The starting design was a 90-residue minibinder that laid its helix and the edge of a strand against a bacterial protein containing a PadR transcription regulator N-terminal domain.

Target sequence: MRTWVTQLRKGLVEFCVLKVLSRGESYGYQIVQSLRVLEELTVTESTVYAVLTRLGKDGCLQVRAAPSPDGPPRRYFSLTALGRRRLTEMNAYWNDLVAAIDLLGDREMGNGK

Starting binder sequence: GSEYKIDENGNVYYGKDYKVTVKIIDAKDKNSKILEINYRGKTYKAILYKDGEFEILDSEELSDDDKDYVEFTIASRLEELMESFEEDEQ

Folding the sequences together gives this model.
């Protein structure tokens, strides 16, 4: 249970971050809160920030700095064209994978028909 | 004030008012390292784990915006910080 769920979640966080950003720009804290609504992910703050850093290095994100009233500037992230292409590819793969796995469950074992 | 600078190309640089320094101050444990963070005149501790997860101790003393800024800064230096675990594998 722990190993399987842990491995699945790590692969999913990047996908979920891209989905959040596909709806508009957001900053780190806001992204974390958006993902924590999905209790099944049990996402950590450090994982989200690491994903954002990696996506930025990959060229998938634009960053806009904006002042805040009583604190440091916020970094607002949005998707680049590359980031949108990555999300499109991940969406397509996800849909195909779920459909394929569902079909495996619907087949009788050893039948293959 | 002068919280940040903008160069002639529009790039934004944060000034010294929000400088974050991060360094490893205890690397004895092979599965975790202790980080010292200096930010806005205060010092914080964090734990960095071998899998790349990290956690700021006493983070409740940070506002949400300050915490966001500090955590992103740690994450941006994660590759450098994780090199400390490579030394343990020798």
């Amino acid at each position: 249970m722990r190993t399987w769920v842990t491995q699945l979640r790590k692969g999913l966080v990047e996908f979920c971050v891209l989905k959040v950003l596909s709806r508009g720009e957001s900053y780190g804290y806001q992204i974390v809160q958006s993902l924590r609504v999905l209790e099944e992910l049990t996402v950590t703050e450090s994982t989200v920030y690491a994903v954002l850093t990696r996506l930025g290095k990959d060229g998938c994100l634009q960053v806009r700095a904006a002042p805040s009233p009583d604190g440091p500037p916020r970094r607002y992230f949005s998707l680049t064209a590359l980031g949108r292409r990555r999300l499109t590819e991940m969406n397509a793969y996800w849909n195909d994978l779920v459909a394929a796995i569902d079909l495996l469950g619907d087949r009788e074992m050893g039948n293959g028909k | 004030g002068s919280e940040y600078k903008i160069d002639e190309n529009g790039n934004v640089y944060y000034g010294k008012d929000y400088k974050v320094t991060v360094k490893i101050i205890d690397a004895k444990d092979k599965n975790s390292k202790i980080l010292e963070i200096n930010y806005r005149g205060k010092t914080y501790k964090a734990i960095l784990y071998k899998d790349g997860e990290f956690e700021i101790l006493d983070s409740e003393e940070l506002s949400d915006d300050d915490k966001d800024y500090v955590e992103f800064t740690i994450a941006s230096r994660l590759e450098e910080l994780m090199e400390s675990f490579e030394e343990d594998e020798q």

Along the binder's helix, Asp68, Glu71, Phe72 and Ala75 gathered around target Tyr49, while Asp65, Lys67 and Glu79 formed salt bridges to target Arg74, Glu45 and Lys57, respectively. The binder's sixth strand met target Thr44, Ser46 and Thr47, and its Tyr14 and Tyr18 rested on the target's Gly71–Pro73 loop. Every structure and binding outcome here comes from computation, not experiment.

The first step, E53F, replaced a sixth-strand glutamate that hydrogen-bonded to target Thr44, Ser46 and Thr47. Predicted affinity fell sharply, and the starting design remained the baseline. Phe53 lay against Thr44 without those bonds, and new contacts with target Ala65 and Pro73 elsewhere did not compensate. A nonpolar ring probably suits this hydroxyl-rich patch poorly.

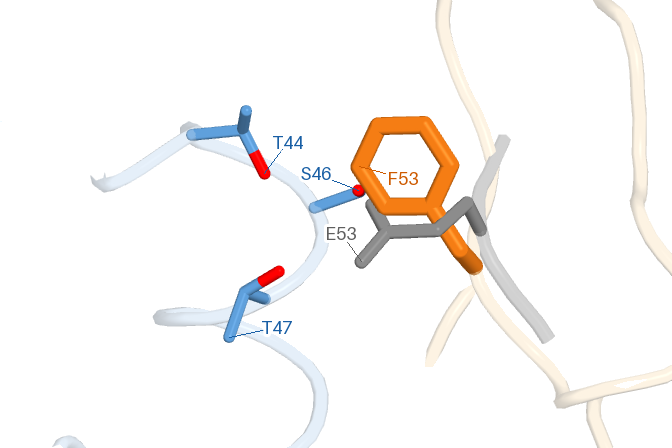
E53F is shown with the old side chain in gray, the new one in orange, and target Thr44, Ser46 and Thr47 in blue. Here and below, any dashes link polar atoms that lie close in one sampled model; the text follows the consensus of the predictions, so the two can differ.

E71N changed a helix glutamate that touched target Tyr49 and sat close to the like charge of target Glu45. The variant was predicted to bind more tightly and became the baseline. Asn71 stayed against Tyr49 and hydrogen-bonded to Glu45, so the likely benefit was trading repulsion for attraction. Elsewhere, binder Asp64 reached target Tyr27, while binder Tyr18 left the target loop.

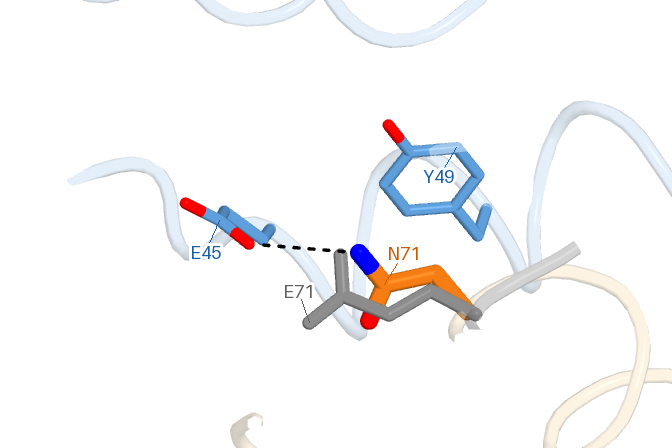
E71N is shown beside target Glu45 and Tyr49.

Y14N removed the second-strand ring that rested on target Pro73. The modelled interface was about as good as before, and the baseline kept tyrosine. Asn14 found no lasting partner, but binder Tyr18 returned to the loop and binder Tyr4 met target Ala65, which may have offset the loss.

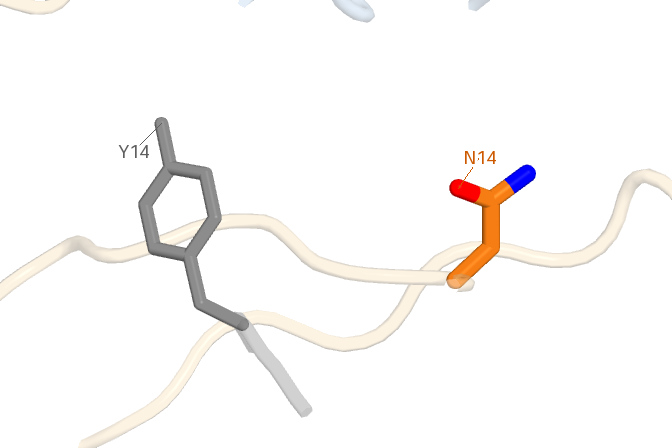
Y14N is shown with the old binder laid onto the new pose and no target residue near enough to draw.

Back on the helix, F72N replaced a ring nestled against target Tyr49, Leu52, Arg75 and Phe77. Predicted affinity rose, and the replacement was carried forward. Asn72 retained only Tyr49 and Arg75, while binder Tyr18 regained the loop and binder Asp64 moved its hydrogen bond from target Tyr27 to Tyr29. The ring's wider packing was apparently dispensable, though the local contacts do not explain the gain.

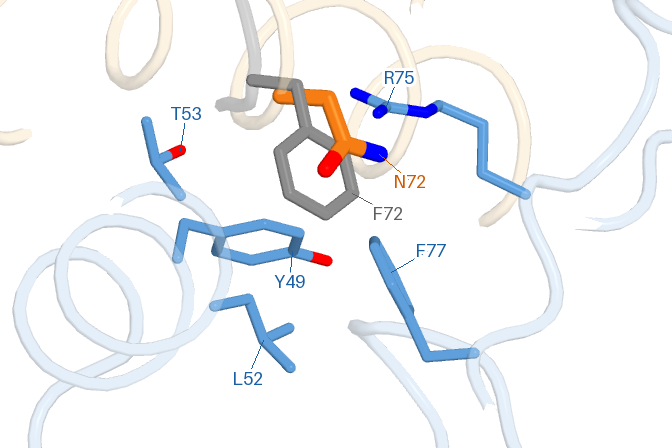
F72N is shown among target Tyr49, Leu52, Thr53, Arg75 and Phe77.

L78I altered a helix leucine that only grazed target Ala50. This design was expected to be a weaker binder and was dropped. Ile78 had no persistent target contact. With so little lost at the interface, the cost may lie in fitting a beta-branched side chain into the helix.

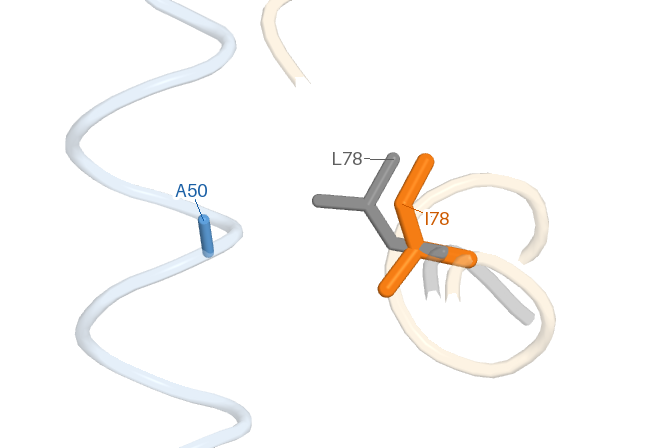
L78I is shown near target Ala50.

G10D added a side chain to a second-strand glycine whose backbone hydrogen-bonded to target Arg75. The replacement was predicted to be harmless, but offered no advantage and was not kept. Asp10 merely brushed Arg75, forming no salt bridge despite the opposite charges, and the backbone bond was gone.

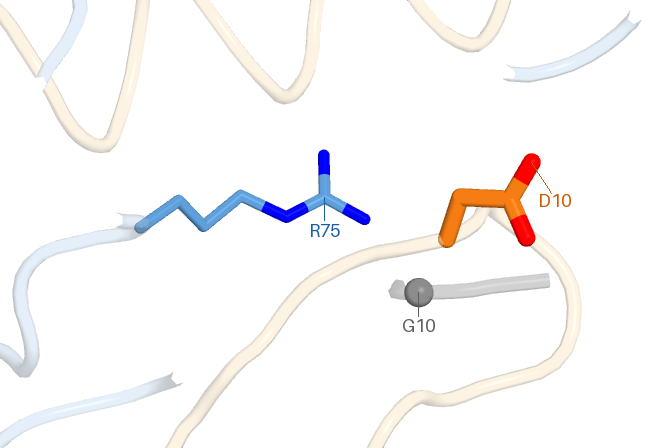
G10D is shown near target Arg75, with the old binder laid onto the new pose.

G10F changed the same glycine, again starting from its backbone bond to target Arg75. Predicted affinity hardly moved, so glycine stayed. Phe10 preserved the bond and reached target Gly56, Leu61 and Val63. Why that extra packing brought no benefit is not evident from the contacts.

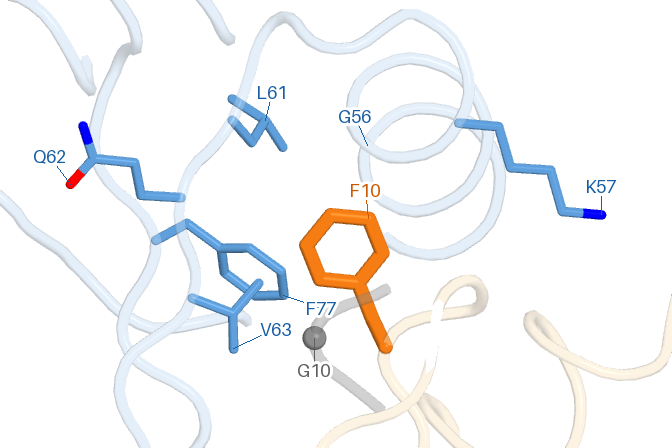
G10F is shown with target Gly56, Lys57, Leu61, Gln62, Val63 and Phe77.

N71M+T73E changed two helix positions: Asn71 hydrogen-bonded to target Glu45 and touched target Tyr49, whereas Thr73 had no regular partner. The modelled interface improved, and both replacements entered the baseline. Met71 lay across target Glu45, Ser46 and Tyr49, Glu73 skimmed target Arg75, and binder Lys67 gained a salt bridge to Glu45. Flexible, uncharged methionine may fill this spot well, and glutamate may complement the arginine or favor the helix, but their contributions cannot be separated.

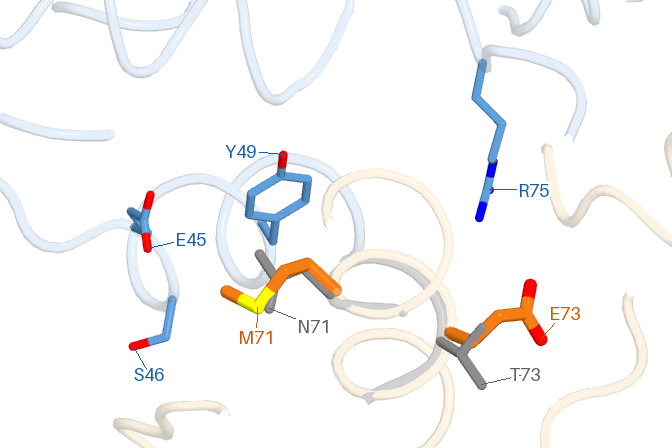
N71M+T73E is shown with target Glu45, Ser46, Tyr49 and Arg75.

E53K reversed the charge of the strand glutamate, which by then hydrogen-bonded to target Thr44 and Thr47. The variant was predicted to bind about equally well and was not adopted. Lys53 touched Thr44 without either bond. Since phenylalanine had also lost the bonds, albeit in an earlier baseline, a flexible polar side chain may matter more here than the bonds themselves.

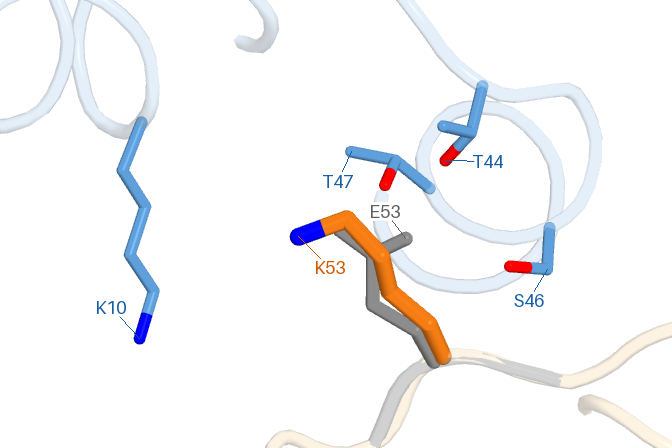
E53K is shown with target Lys10, Thr44, Ser46 and Thr47.

In F54Y+Y69A, the original phenylalanine held target Ser46 through packing and a backbone hydrogen bond, and the helix tyrosine leaned on target Pro72. The pair was predicted to be harmful, leaving the baseline unchanged. Both new residues kept those contacts, but binder Asp64 lost its hydrogen bond to target Tyr29, and binder Asp66 and Asp68 came off target Pro72 and Tyr27, respectively. That end of the helix may have been seated less well, though this step alone could not say which replacement was responsible.

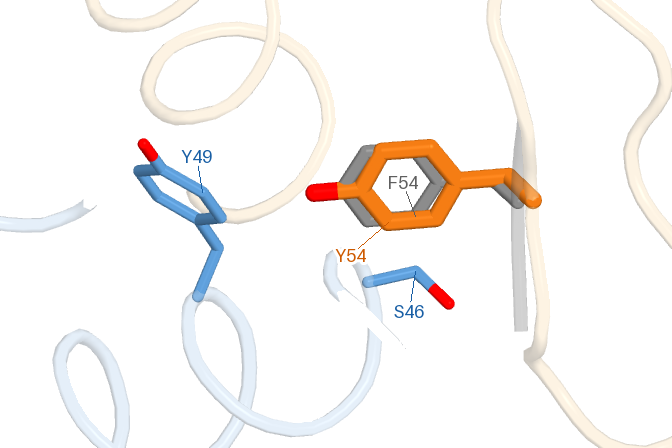
F54Y is shown beside target Ser46 and Tyr49.

D65E lengthened the helix aspartate that formed a salt bridge with target Arg74. Predicted affinity held level, and aspartate was retained. Glu65 made the same bridge, suggesting that either acid can reach the flexible arginine.

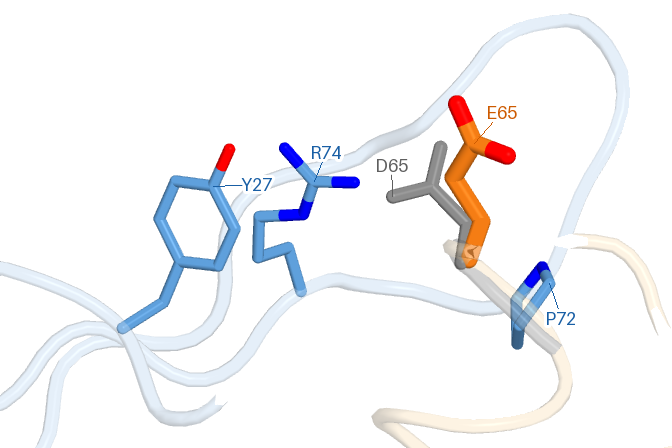
D65E is shown with target Tyr27, Pro72 and Arg74.

I6L swapped a first-strand isoleucine in marginal contact with target Ala65. The modelled interface neither improved nor deteriorated appreciably, and the baseline stood. Leu6 made no consistent contact, as might be expected of a peripheral position.

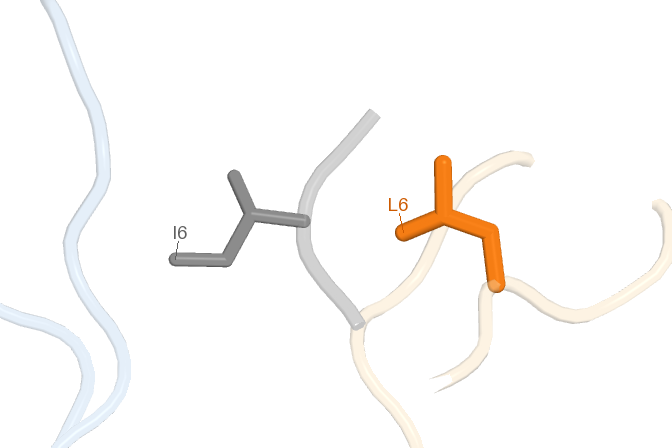
I6L is shown with the old binder laid onto the new pose and no target residue within drawing range.

I6V+N72W combined another change to that isoleucine with replacement of the asparagine lying against target Tyr49 and Arg75. The design was expected to be a comparable binder, and neither change was kept. Val6 had no stable contact, while Trp72 spread over target Leu52, Thr53, Arg75 and Phe77 but gave up Tyr49. There seems to be room for a large ring here, with no evident reward for filling it.

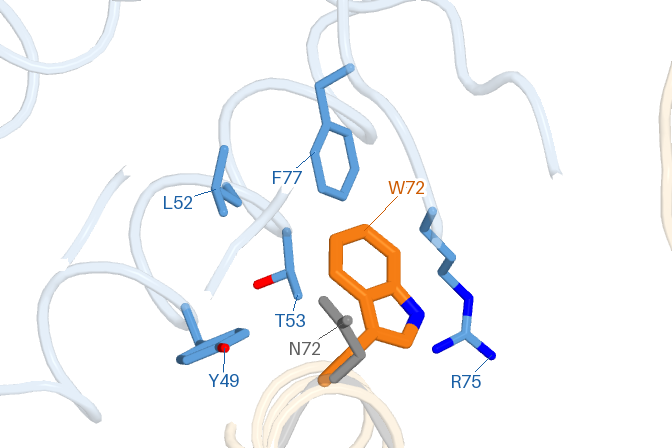
N72W is shown among target Tyr49, Leu52, Thr53, Arg75 and Phe77.

N11W+M71W replaced a second-strand asparagine at the fringe of target Arg75 and the methionine covering target Glu45, Ser46 and Tyr49. The modelled interface deteriorated, and the pair was discarded. Trp11 settled against Arg75 and Trp71 kept methionine's partners, but binder Lys67 lost its bridge to Glu45 and binder Glu53 its packing against target Thr44. Added bulk may have disturbed neighboring contacts, though either tryptophan could be the cause.

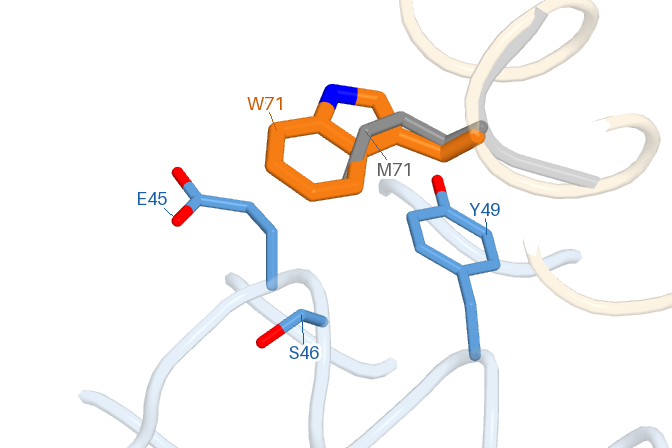
M71W is shown with target Glu45, Ser46 and Tyr49.

F54Y was then made alone, at the phenylalanine that lay on target Ser46 and bonded to it through the backbone. Predicted affinity was essentially unchanged, and phenylalanine stayed. Tyr54 preserved both interactions. The hydroxyl thus appeared tolerable, which points to Y69A, alone or in combination, as the liability in the earlier pair.

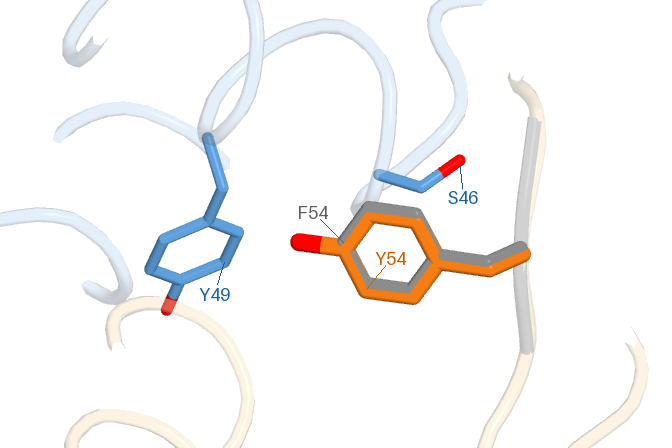
F54Y is shown next to target Ser46 and Tyr49.

F54L exchanged the same ring on target Ser46 for an aliphatic side chain. This variant was predicted to bind more weakly and was set aside. Leu54 kept the backbone hydrogen bond but lost the packing, suggesting that an aromatic ring supplies a surface leucine cannot.

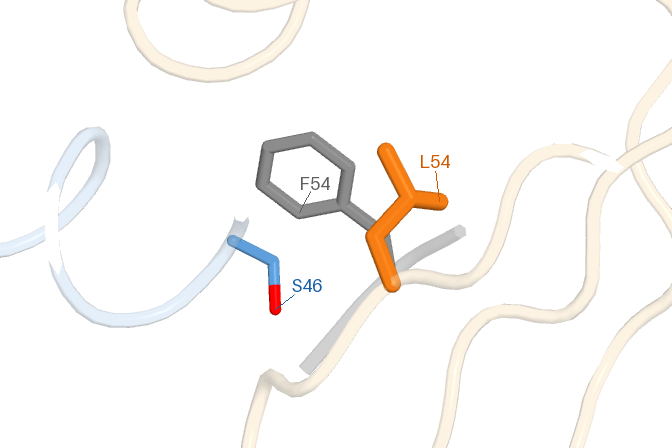
F54L is shown beside target Ser46.

The best design was therefore the baseline reached with N71M+T73E. It carried E71M+F72N+T73E relative to the start, had a confidently modelled interface, and was expected to be a far stronger binder.

Final binder sequence: GSEYKIDENGNVYYGKDYKVTVKIIDAKDKNSKILEINYRGKTYKAILYKDGEFEILDSEELSDDDKDYVMNEIASRLEELMESFEEDEQ

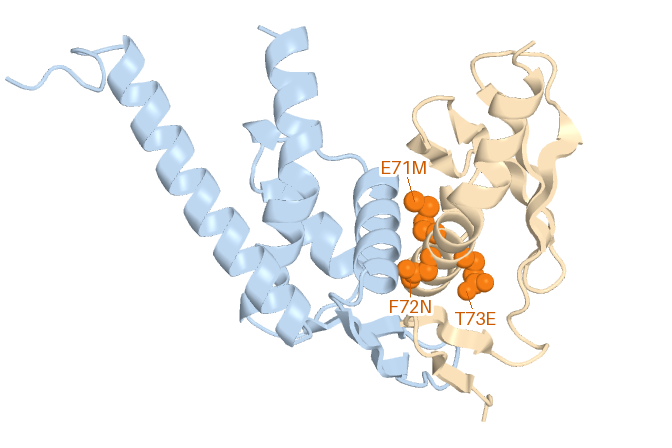
The whole final complex is shown with the target in pale blue, the binder in pale orange, and the side chains of E71M+F72N+T73E as orange spheres.

The predictions favor a binder helix that surrounds target Tyr49 through positions 68, 71, 72 and 75, with Asp68 hydrogen-bonding to that tyrosine and to the backbone of target Tyr29. Binder position 71, beside target Glu45, is best left uncharged, and methionine together with Glu73 fared best. At binder position 72, small polar asparagine is enough. Salt bridges from binder positions 65, 67 and 79 flank this core, although only 65 was varied, and it accepted either acid.

On the binder's strand edge, the predictions favor a flexible polar residue at 53 and an aromatic ring at 54. They also support keeping binder Tyr69 against the target loop and Leu78 in the helix. They argue against phenylalanine at 53, leucine at 54, glutamate at 71, isoleucine at 78 and paired tryptophans at 11 and 71, and they give no reason to add large rings simply to touch more of the target.